# Mutating an antibody Fv against a Clostridium helix-turn-helix regulator

The target is a helix-turn-helix transcriptional regulator from Clostridium.

Target sequence: VRRGGDYLSSVIKAARNLRGYTQEDLAKCIGISTRTYGRKESNPDSFTVSEIKKIAEILNVEKEIFFKNKLTVKVI

Starting Fv, numbered sequentially along each chain: VH: QITLKESGPTLVKPTQTLTLTCTFSGFSMSDDGTVVSWIRQPPGKALEWLASINDNDLKEYNPSLKSRLTVTKDTSKNQVVLTMTNMDPVDTATYYCARQDERNFAYWGQGTLVTVSS VL: DIQMTQSPSSLSTSVGDRVTITCRASQDIIDLLAWYQQKPGKAPKLLIYDASSLQSGVASRFSGSGSGTDFTFTISSLQPEDVATYFCQQNMFLPYTFGQGTKLEIK

Folding the sequences together gives this model.
Amino acid sequence: VRRGGDYLSSVIKAARNLRGYTQEDLAKCIGISTRTYGRKESNPDSFTVSEIKKIAEILNVEKEIFFKNKLTVKVI
Amino acid sequence: QITLKESGPTLVKPTQTLTLTCTFSGFSMSDDGTVVSWIRQPPGKALEWLASINDNDLKEYNPSLKSRLTVTKDTSKNQVVLTMTNMDPVDTATYYCARQDERNFAYWGQGTLVTVSS
Amino acid sequence: DIQMTQSPSSLSTSVGDRVTITCRASQDIIDLLAWYQQKPGKAPKLLIYDASSLQSGVASRFSGSGSGTDFTFTISSLQPEDVATYFCQQNMFLPYTFGQGTKLEIK
């Protein structure tokens, strides 16, 4: 079960809403379509590392939250 | 119609704590996606963002002032409160509260001048 | 922190003239820039958002352009009521940062 994805989706949505960003705004910032952004926000494992880094910087979210889901698989 | 108004002391001595209240109408902190922010402007100088708080009680602070700032809300009173510790004469400014329309400060209070001096 | 640098710091011109003010961001902010008007003793008023979008209720003589790091604000034909300080603000990254303003006067 991918419970890390549900948590990460909730964190991204909350941070986006605090900053007043729409999905369209963030899609523009990271260079993808709004539809693609919406799908990735709901399934954050699908974000590239580059996209995660941009989102984390823009939304002022700790990068470690994003990397927990991916680094656990990779590091070991 | 959306209105905001700042209230609190206009004169504060150095080292004291400033508490400002933003009272607003025309929206509620329970409204989905609502963000209220504090911004200040020293006389003749640029605006400086201080803090923001949203409907879910998430908060962001200007990193340069974070150790001195606390923002809270009281949804039932339509109020947001800023507390700033250890005031100094350089903190003399007009303090505004504002509601964001997405990322933009579309609605502002009239501002309140706070003077910090002995 | 992203520094916002405006030019000129002040400008004096005549009613009916075209006014141009520039704003430069210290790093790429795409088009996430707003322009405000502030009259003495008053709160700022949002005029332009996302670099070029006109806020509702704002006169069409105001416009904005640019992307990346270089932005321009224009008043196509200056009116007496446009005497104010104008400043830009980036809203892509925290902390939000503002230009120091351009004071606009009429000769």

Every structure and binding outcome here comes from prediction, not measurement.

## Light-chain D50R and F93Y

The prediction for this pair is unfavorable. In the starting design, light-chain D50 sits near the like-charged target D25, while light-chain F93 rests against target E57 and I58. Reversing the charge looks sensible, but the variant has no reliable modelled pose to explain the loss. The starting Fv remains the working design.

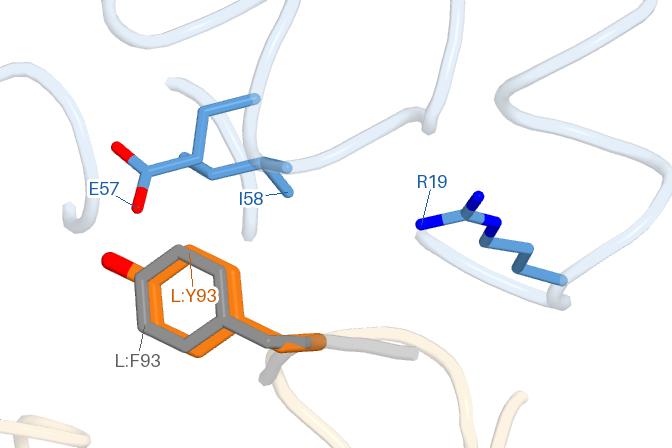
Light-chain F93Y near target R19, E57 and I58, with the old side chain gray, the new one orange and target residues blue. These views use one predicted model apiece and draw its polar contacts as dashes; the text follows the consensus of the predictions, so the two can differ.

## Heavy-chain L58M and R103W

When you put these mutations into the binder, predicted affinity falls. Heavy-chain L58 originally touches target A14. Heavy-chain R103, in CDR-H3, lies against target G20 and Y21, hydrogen-bonds backbone to backbone with G20 and forms a salt bridge with D25. Tryptophan cannot keep that bridge, though with the new pose uncertain, either mutation could be responsible.

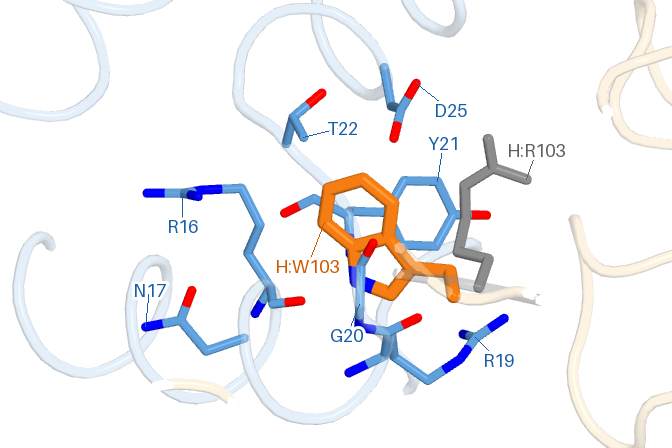
Heavy-chain R103W, overlaid on the earlier pose, near target G20, Y21 and D25.

## Heavy-chain R103Y and light-chain F93D

Versus the working design, this variant is predicted to bind worse. It removes the positive charge facing target D25 and swaps the ring beside target E57 and I58 for an acid. Both changes could hurt, but no dependable pose emerges.

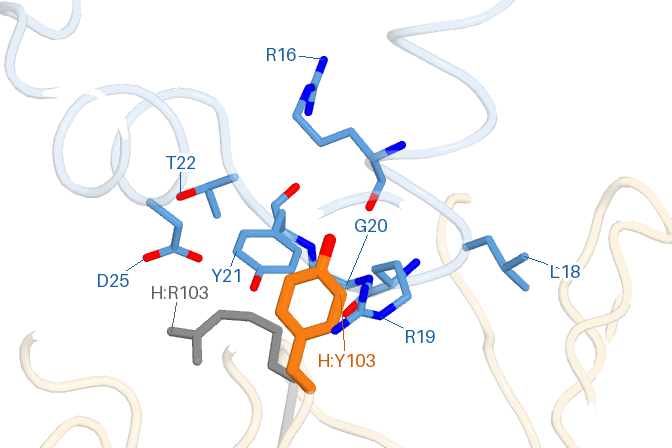
Heavy-chain R103Y, overlaid on the earlier pose, near target G20, Y21 and D25.

## Heavy-chain R103Y

On its own, R103Y is computed to be unfavorable. The variant cannot be placed with confidence, so the lost salt bridge to target D25 is only a likely cause.

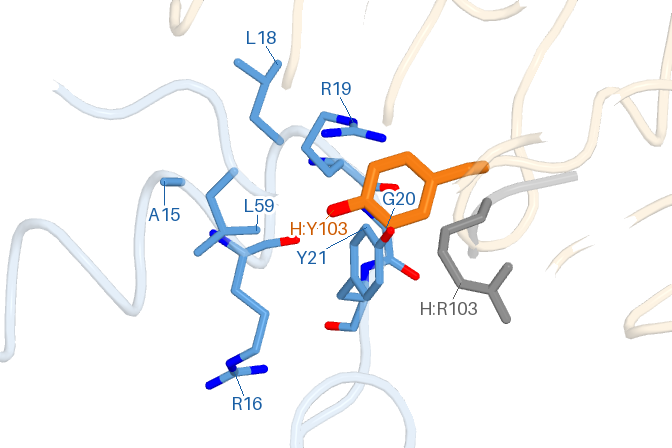
Heavy-chain R103Y, overlaid on the earlier pose, near target R19, G20 and Y21.

## Light-chain Y96P

Put proline here and expected affinity drops. The tyrosine, in CDR-L3, leans on target R19 and hydrogen-bonds to it. Proline lacks both the aromatic ring and the hydroxyl and may bend the loop, although the resulting pose is unclear.

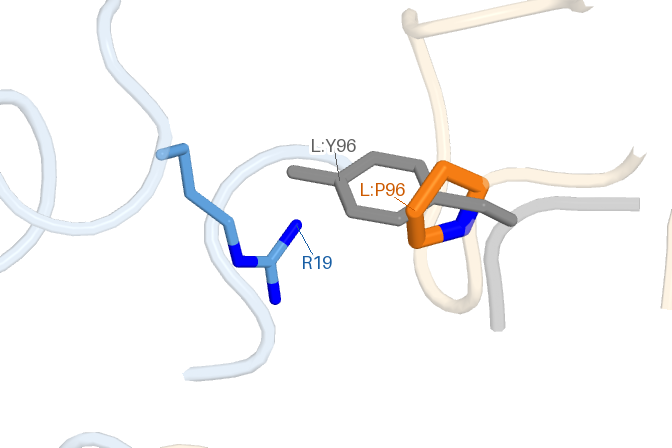
Light-chain Y96P beside target R19.

## Heavy-chain L58W and light-chain F93V

Compared with the working design, this pair has weaker predicted binding. Tryptophan might crowd target A14, and valine might cover target E57 and I58 less well than phenylalanine. There is no trustworthy pose to check either idea.

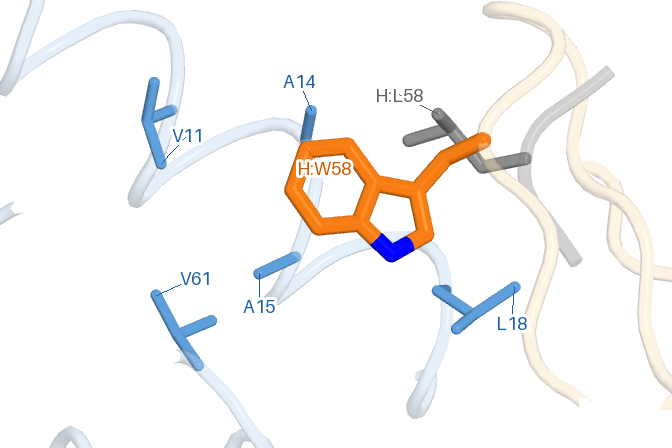
Heavy-chain L58W near target A14 and L18.

## Light-chain M92I

M92I has essentially no predicted effect. Isoleucine gives up methionine's contact with target I58 but still touches C29, and the backbone hydrogen bonds to target R19 and Y21 survive. Those bonds may matter more than side-chain reach. The working design is still the starting Fv.

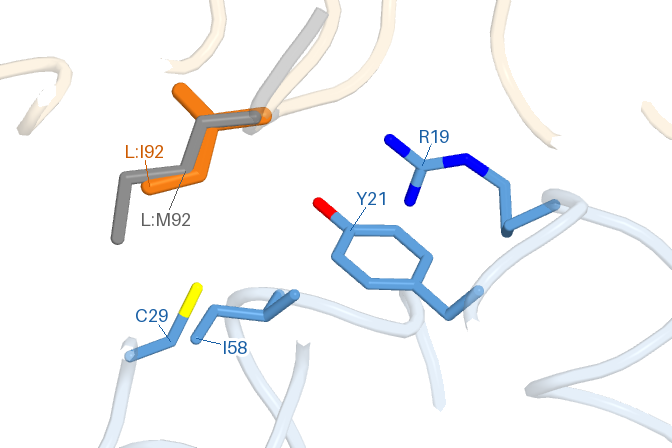
Light-chain M92I among target R19, Y21, C29 and I58.

## Heavy-chain R103K

With lysine in this position, predicted affinity rises sharply. It keeps the backbone bond to target G20, the contact with Y21 and the salt bridge to D25, while its packing shifts from G20 to D25. Nearby, heavy-chain Q100 gains a hydrogen bond to the target R19 backbone, although heavy-chain V35 eases off target L18 and light-chain L32 off target Y21.

Lysine probably supplies the charge that the aromatic replacements lack, in a slimmer shape that fits better than arginine. This variant becomes the working design.

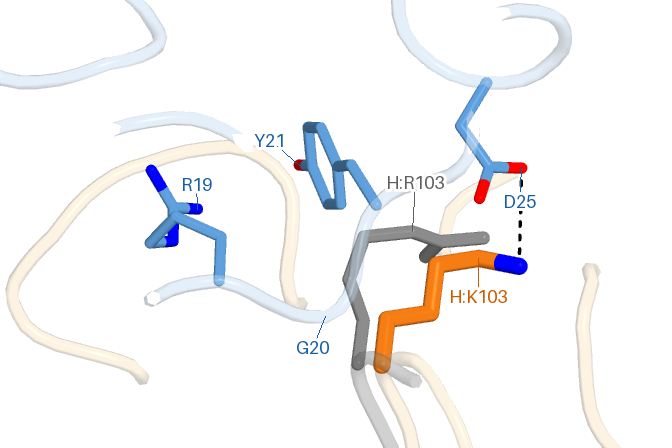
Heavy-chain R103K beside target G20, Y21 and D25.

## Light-chain F93Y

Versus the new working design, F93Y is modelled to bind about equally well. The ring stays against target E57 and I58, and the hydroxyl adds a hydrogen bond to target K54. That bond may only repay the cost of displacing water. The mutation is set aside.

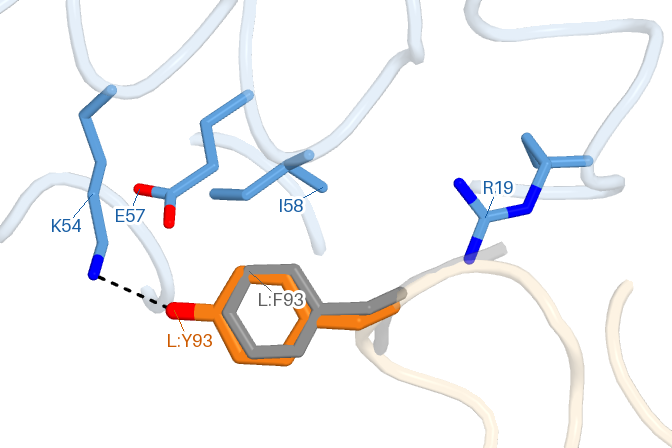
Light-chain F93Y beside target K54, E57 and I58.

## Heavy-chain E60D and light-chain L94V

The computed verdict is strongly unfavorable. Locally, little seems amiss: heavy-chain D60 keeps its contacts with target L18 and N60 and adds a salt bridge to R19, while light-chain V94 still touches target R19 and N60.

Elsewhere, however, light-chain N91 and M92 lose their backbone hydrogen bonds to target R19, and target L18 trades contact with heavy-chain L58 for V35. The shorter side chains may rearrange the site around R19 at a cost the new bridge cannot cover. Neither is kept.

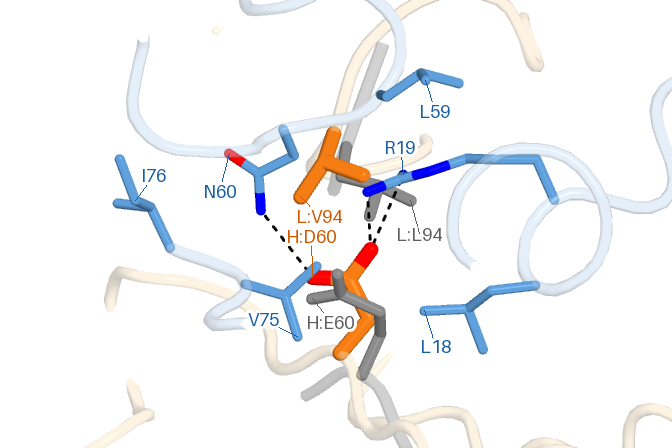
Heavy-chain E60D and light-chain L94V around target L18, R19 and N60.

## Light-chain L32F and F93Y

When you add these together, predicted affinity rises. Light-chain L32 only grazes target Y21, K28 and C29, whereas phenylalanine settles against Y21, D25 and C29. Light-chain Y93 again bonds to target K54. Since F93Y alone is neutral, the gain likely comes from the larger residue at 32 filling space, perhaps with help from the tyrosine. Both join the working design.

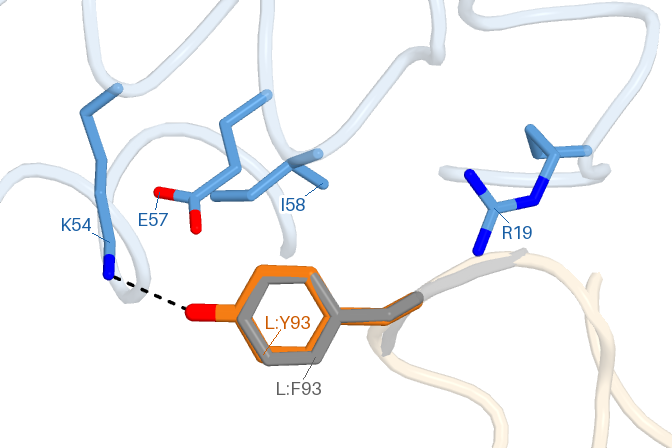
Light-chain F93Y with target K54, E57 and I58.

## Heavy-chain E60N and E102G

This pair is predicted to bind better than the working design. Like the glutamate before it, heavy-chain N60 touches target L18 and hydrogen-bonds to the target's own N60. Heavy-chain 102 only brushes target R19 and G20 before and after, and light-chain I30 loses contact with target C29.

These contacts do not explain the gain, though shedding negative charge may help near acidic target residues such as D25. Both mutations carry forward.

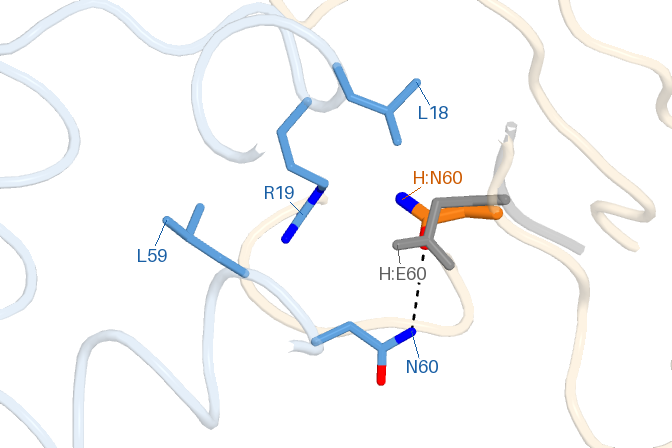
Heavy-chain E60N near target L18, R19 and N60.

## Heavy-chain N54Y and G102Q

This combination is strongly disfavored in the prediction. Heavy-chain Y54 keeps asparagine's contact with target L18 and adds packing and a hydrogen bond to target N17, but heavy-chain L58 loses its hold on L18. Heavy-chain Q102 hardly reaches the target. The ring may displace its neighbor, or CDR-H3 may need glycine's flexibility. The working design stands.

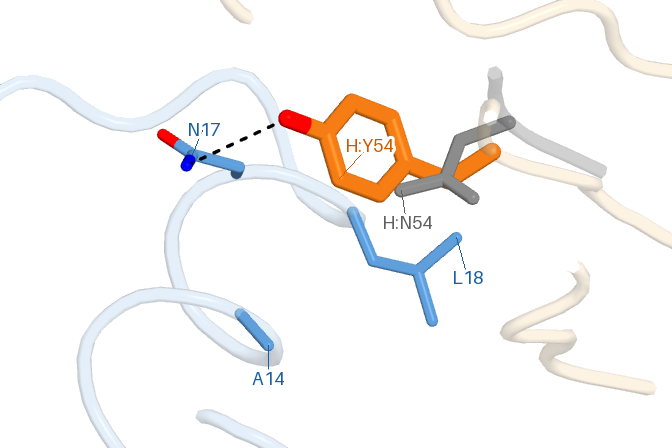
Heavy-chain N54Y near target A14, N17 and L18.

## Heavy-chain V35M and light-chain L94T

Introduce these mutations and modelled affinity falls steeply. Methionine touches target L18 as valine does. Threonine keeps leucine's contact with target R19 but not with target N60, which also loses its hydrogen bond to heavy-chain N60. That edge of the interface seems to loosen, though neither mutation can be singled out. Both are dropped.

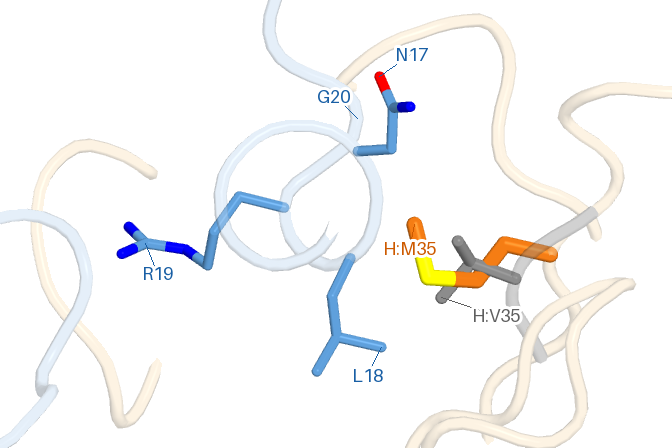
Heavy-chain V35M near target L18 and R19.

## Light-chain Y96F

Against the working design, Y96F is expected to bind worse. The ring still lies on target R19, but its hydrogen bond goes with the hydroxyl, and the bond between heavy-chain N60 and target N60 also disappears. The hydroxyl appears to help organize this region, so tyrosine stays.

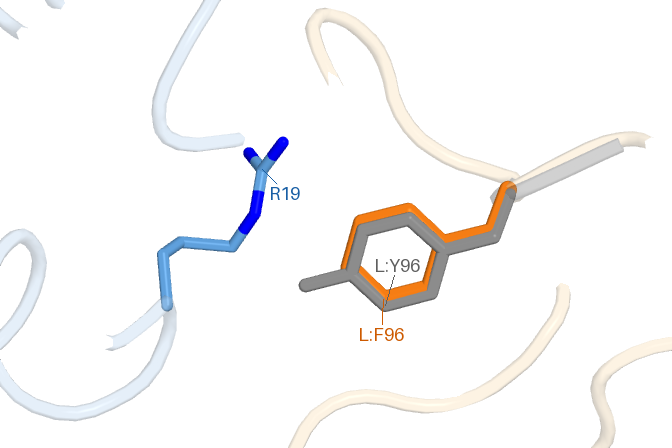
Light-chain Y96F beside target R19.

## Heavy-chain N56D

The predicted effect of N56D is neutral. Neither residue makes a lasting contact with the target from this CDR-H2 position, which probably explains why the charge is tolerated. The working design keeps asparagine.

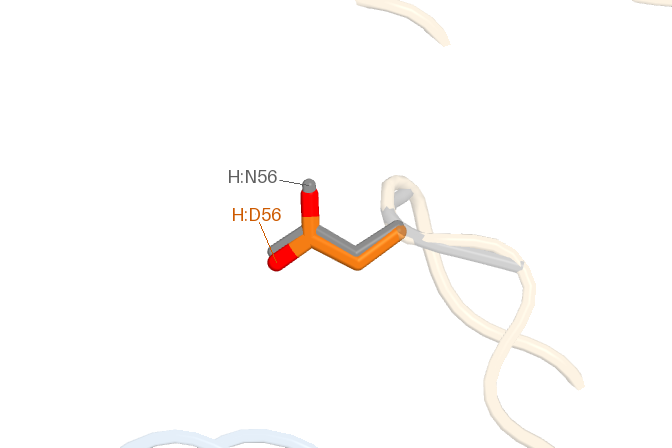
Heavy-chain N56D, with no target residue close enough to draw.

## Heavy-chain G102M and light-chain I30E

When these go into the binder, predicted affinity drops a long way. Methionine adds bulk where glycine only skims target R19 and G20, and glutamate replaces a hydrophobic contact with target K28. An acid might seem a good partner for that lysine, but no reliable pose emerges and the cause stays open. Neither mutation is kept.

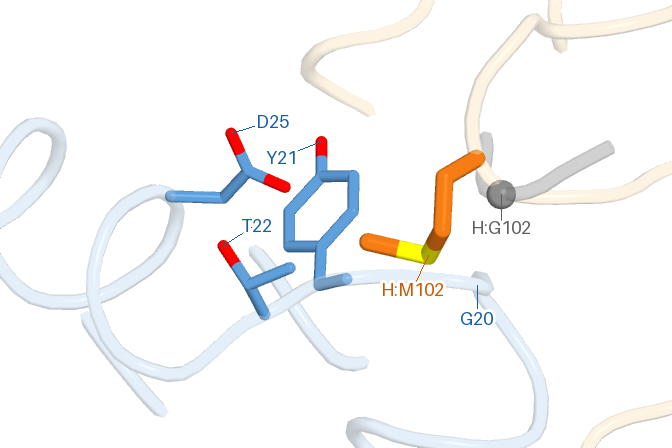
Heavy-chain G102M, overlaid on the earlier pose, near target G20, Y21, T22 and D25.

## The final design

The best design carries heavy-chain E60N, E102G and R103K with light-chain L32F and F93Y. It is predicted to bind far better than the starting Fv, with a confidently modelled interface.

Final sequence: VH: QITLKESGPTLVKPTQTLTLTCTFSGFSMSDDGTVVSWIRQPPGKALEWLASINDNDLKNYNPSLKSRLTVTKDTSKNQVVLTMTNMDPVDTATYYCARQDGKNFAYWGQGTLVTVSS VL: DIQMTQSPSSLSTSVGDRVTITCRASQDIIDFLAWYQQKPGKAPKLLIYDASSLQSGVASRFSGSGSGTDFTFTISSLQPEDVATYFCQQNMYLPYTFGQGTKLEIK

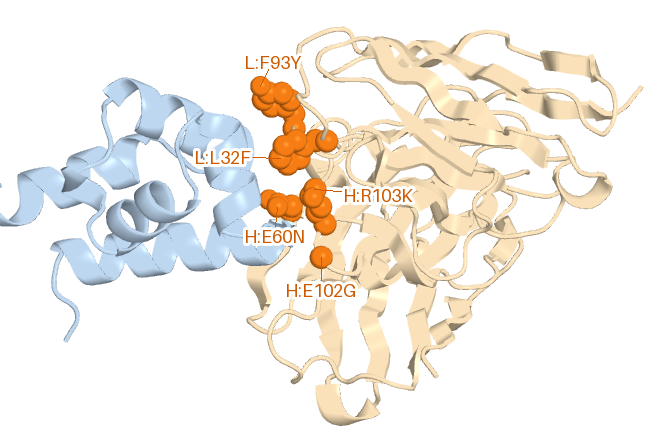
The final complex, with the target pale blue, the binder pale orange and side chains that differ from the start as orange spheres.

## What this target wants

The predictions favor a binder that grips target L18 through Y21 and the nearby helical residues D25, K28 and C29. Lysine at heavy-chain 103, paired with target D25, is the clearest preference, ahead of arginine and the aromatics tried. Target R19 is best served by tyrosine at light-chain 96, backbone bonds from light-chain 91 and 92, and a bond from heavy-chain Q100.

Around that core, the models favor phenylalanine at light-chain 32 and retain an aromatic at light-chain 93, leucine at light-chain 94, and light-chain I30 and D31 against target K28. Heavy-chain N60 and G102 are preferred as a pair over glutamates.

Avoid losing the charge at heavy-chain 103 or the hydroxyl at light-chain 96. Be wary of bulkier residues at heavy-chain 35, 54, 58 and 102 and shorter ones at light-chain 94, though that evidence comes only from paired mutations. In these predictions, an added contact is worth little when the existing ones around target L18, R19 and N60 give way.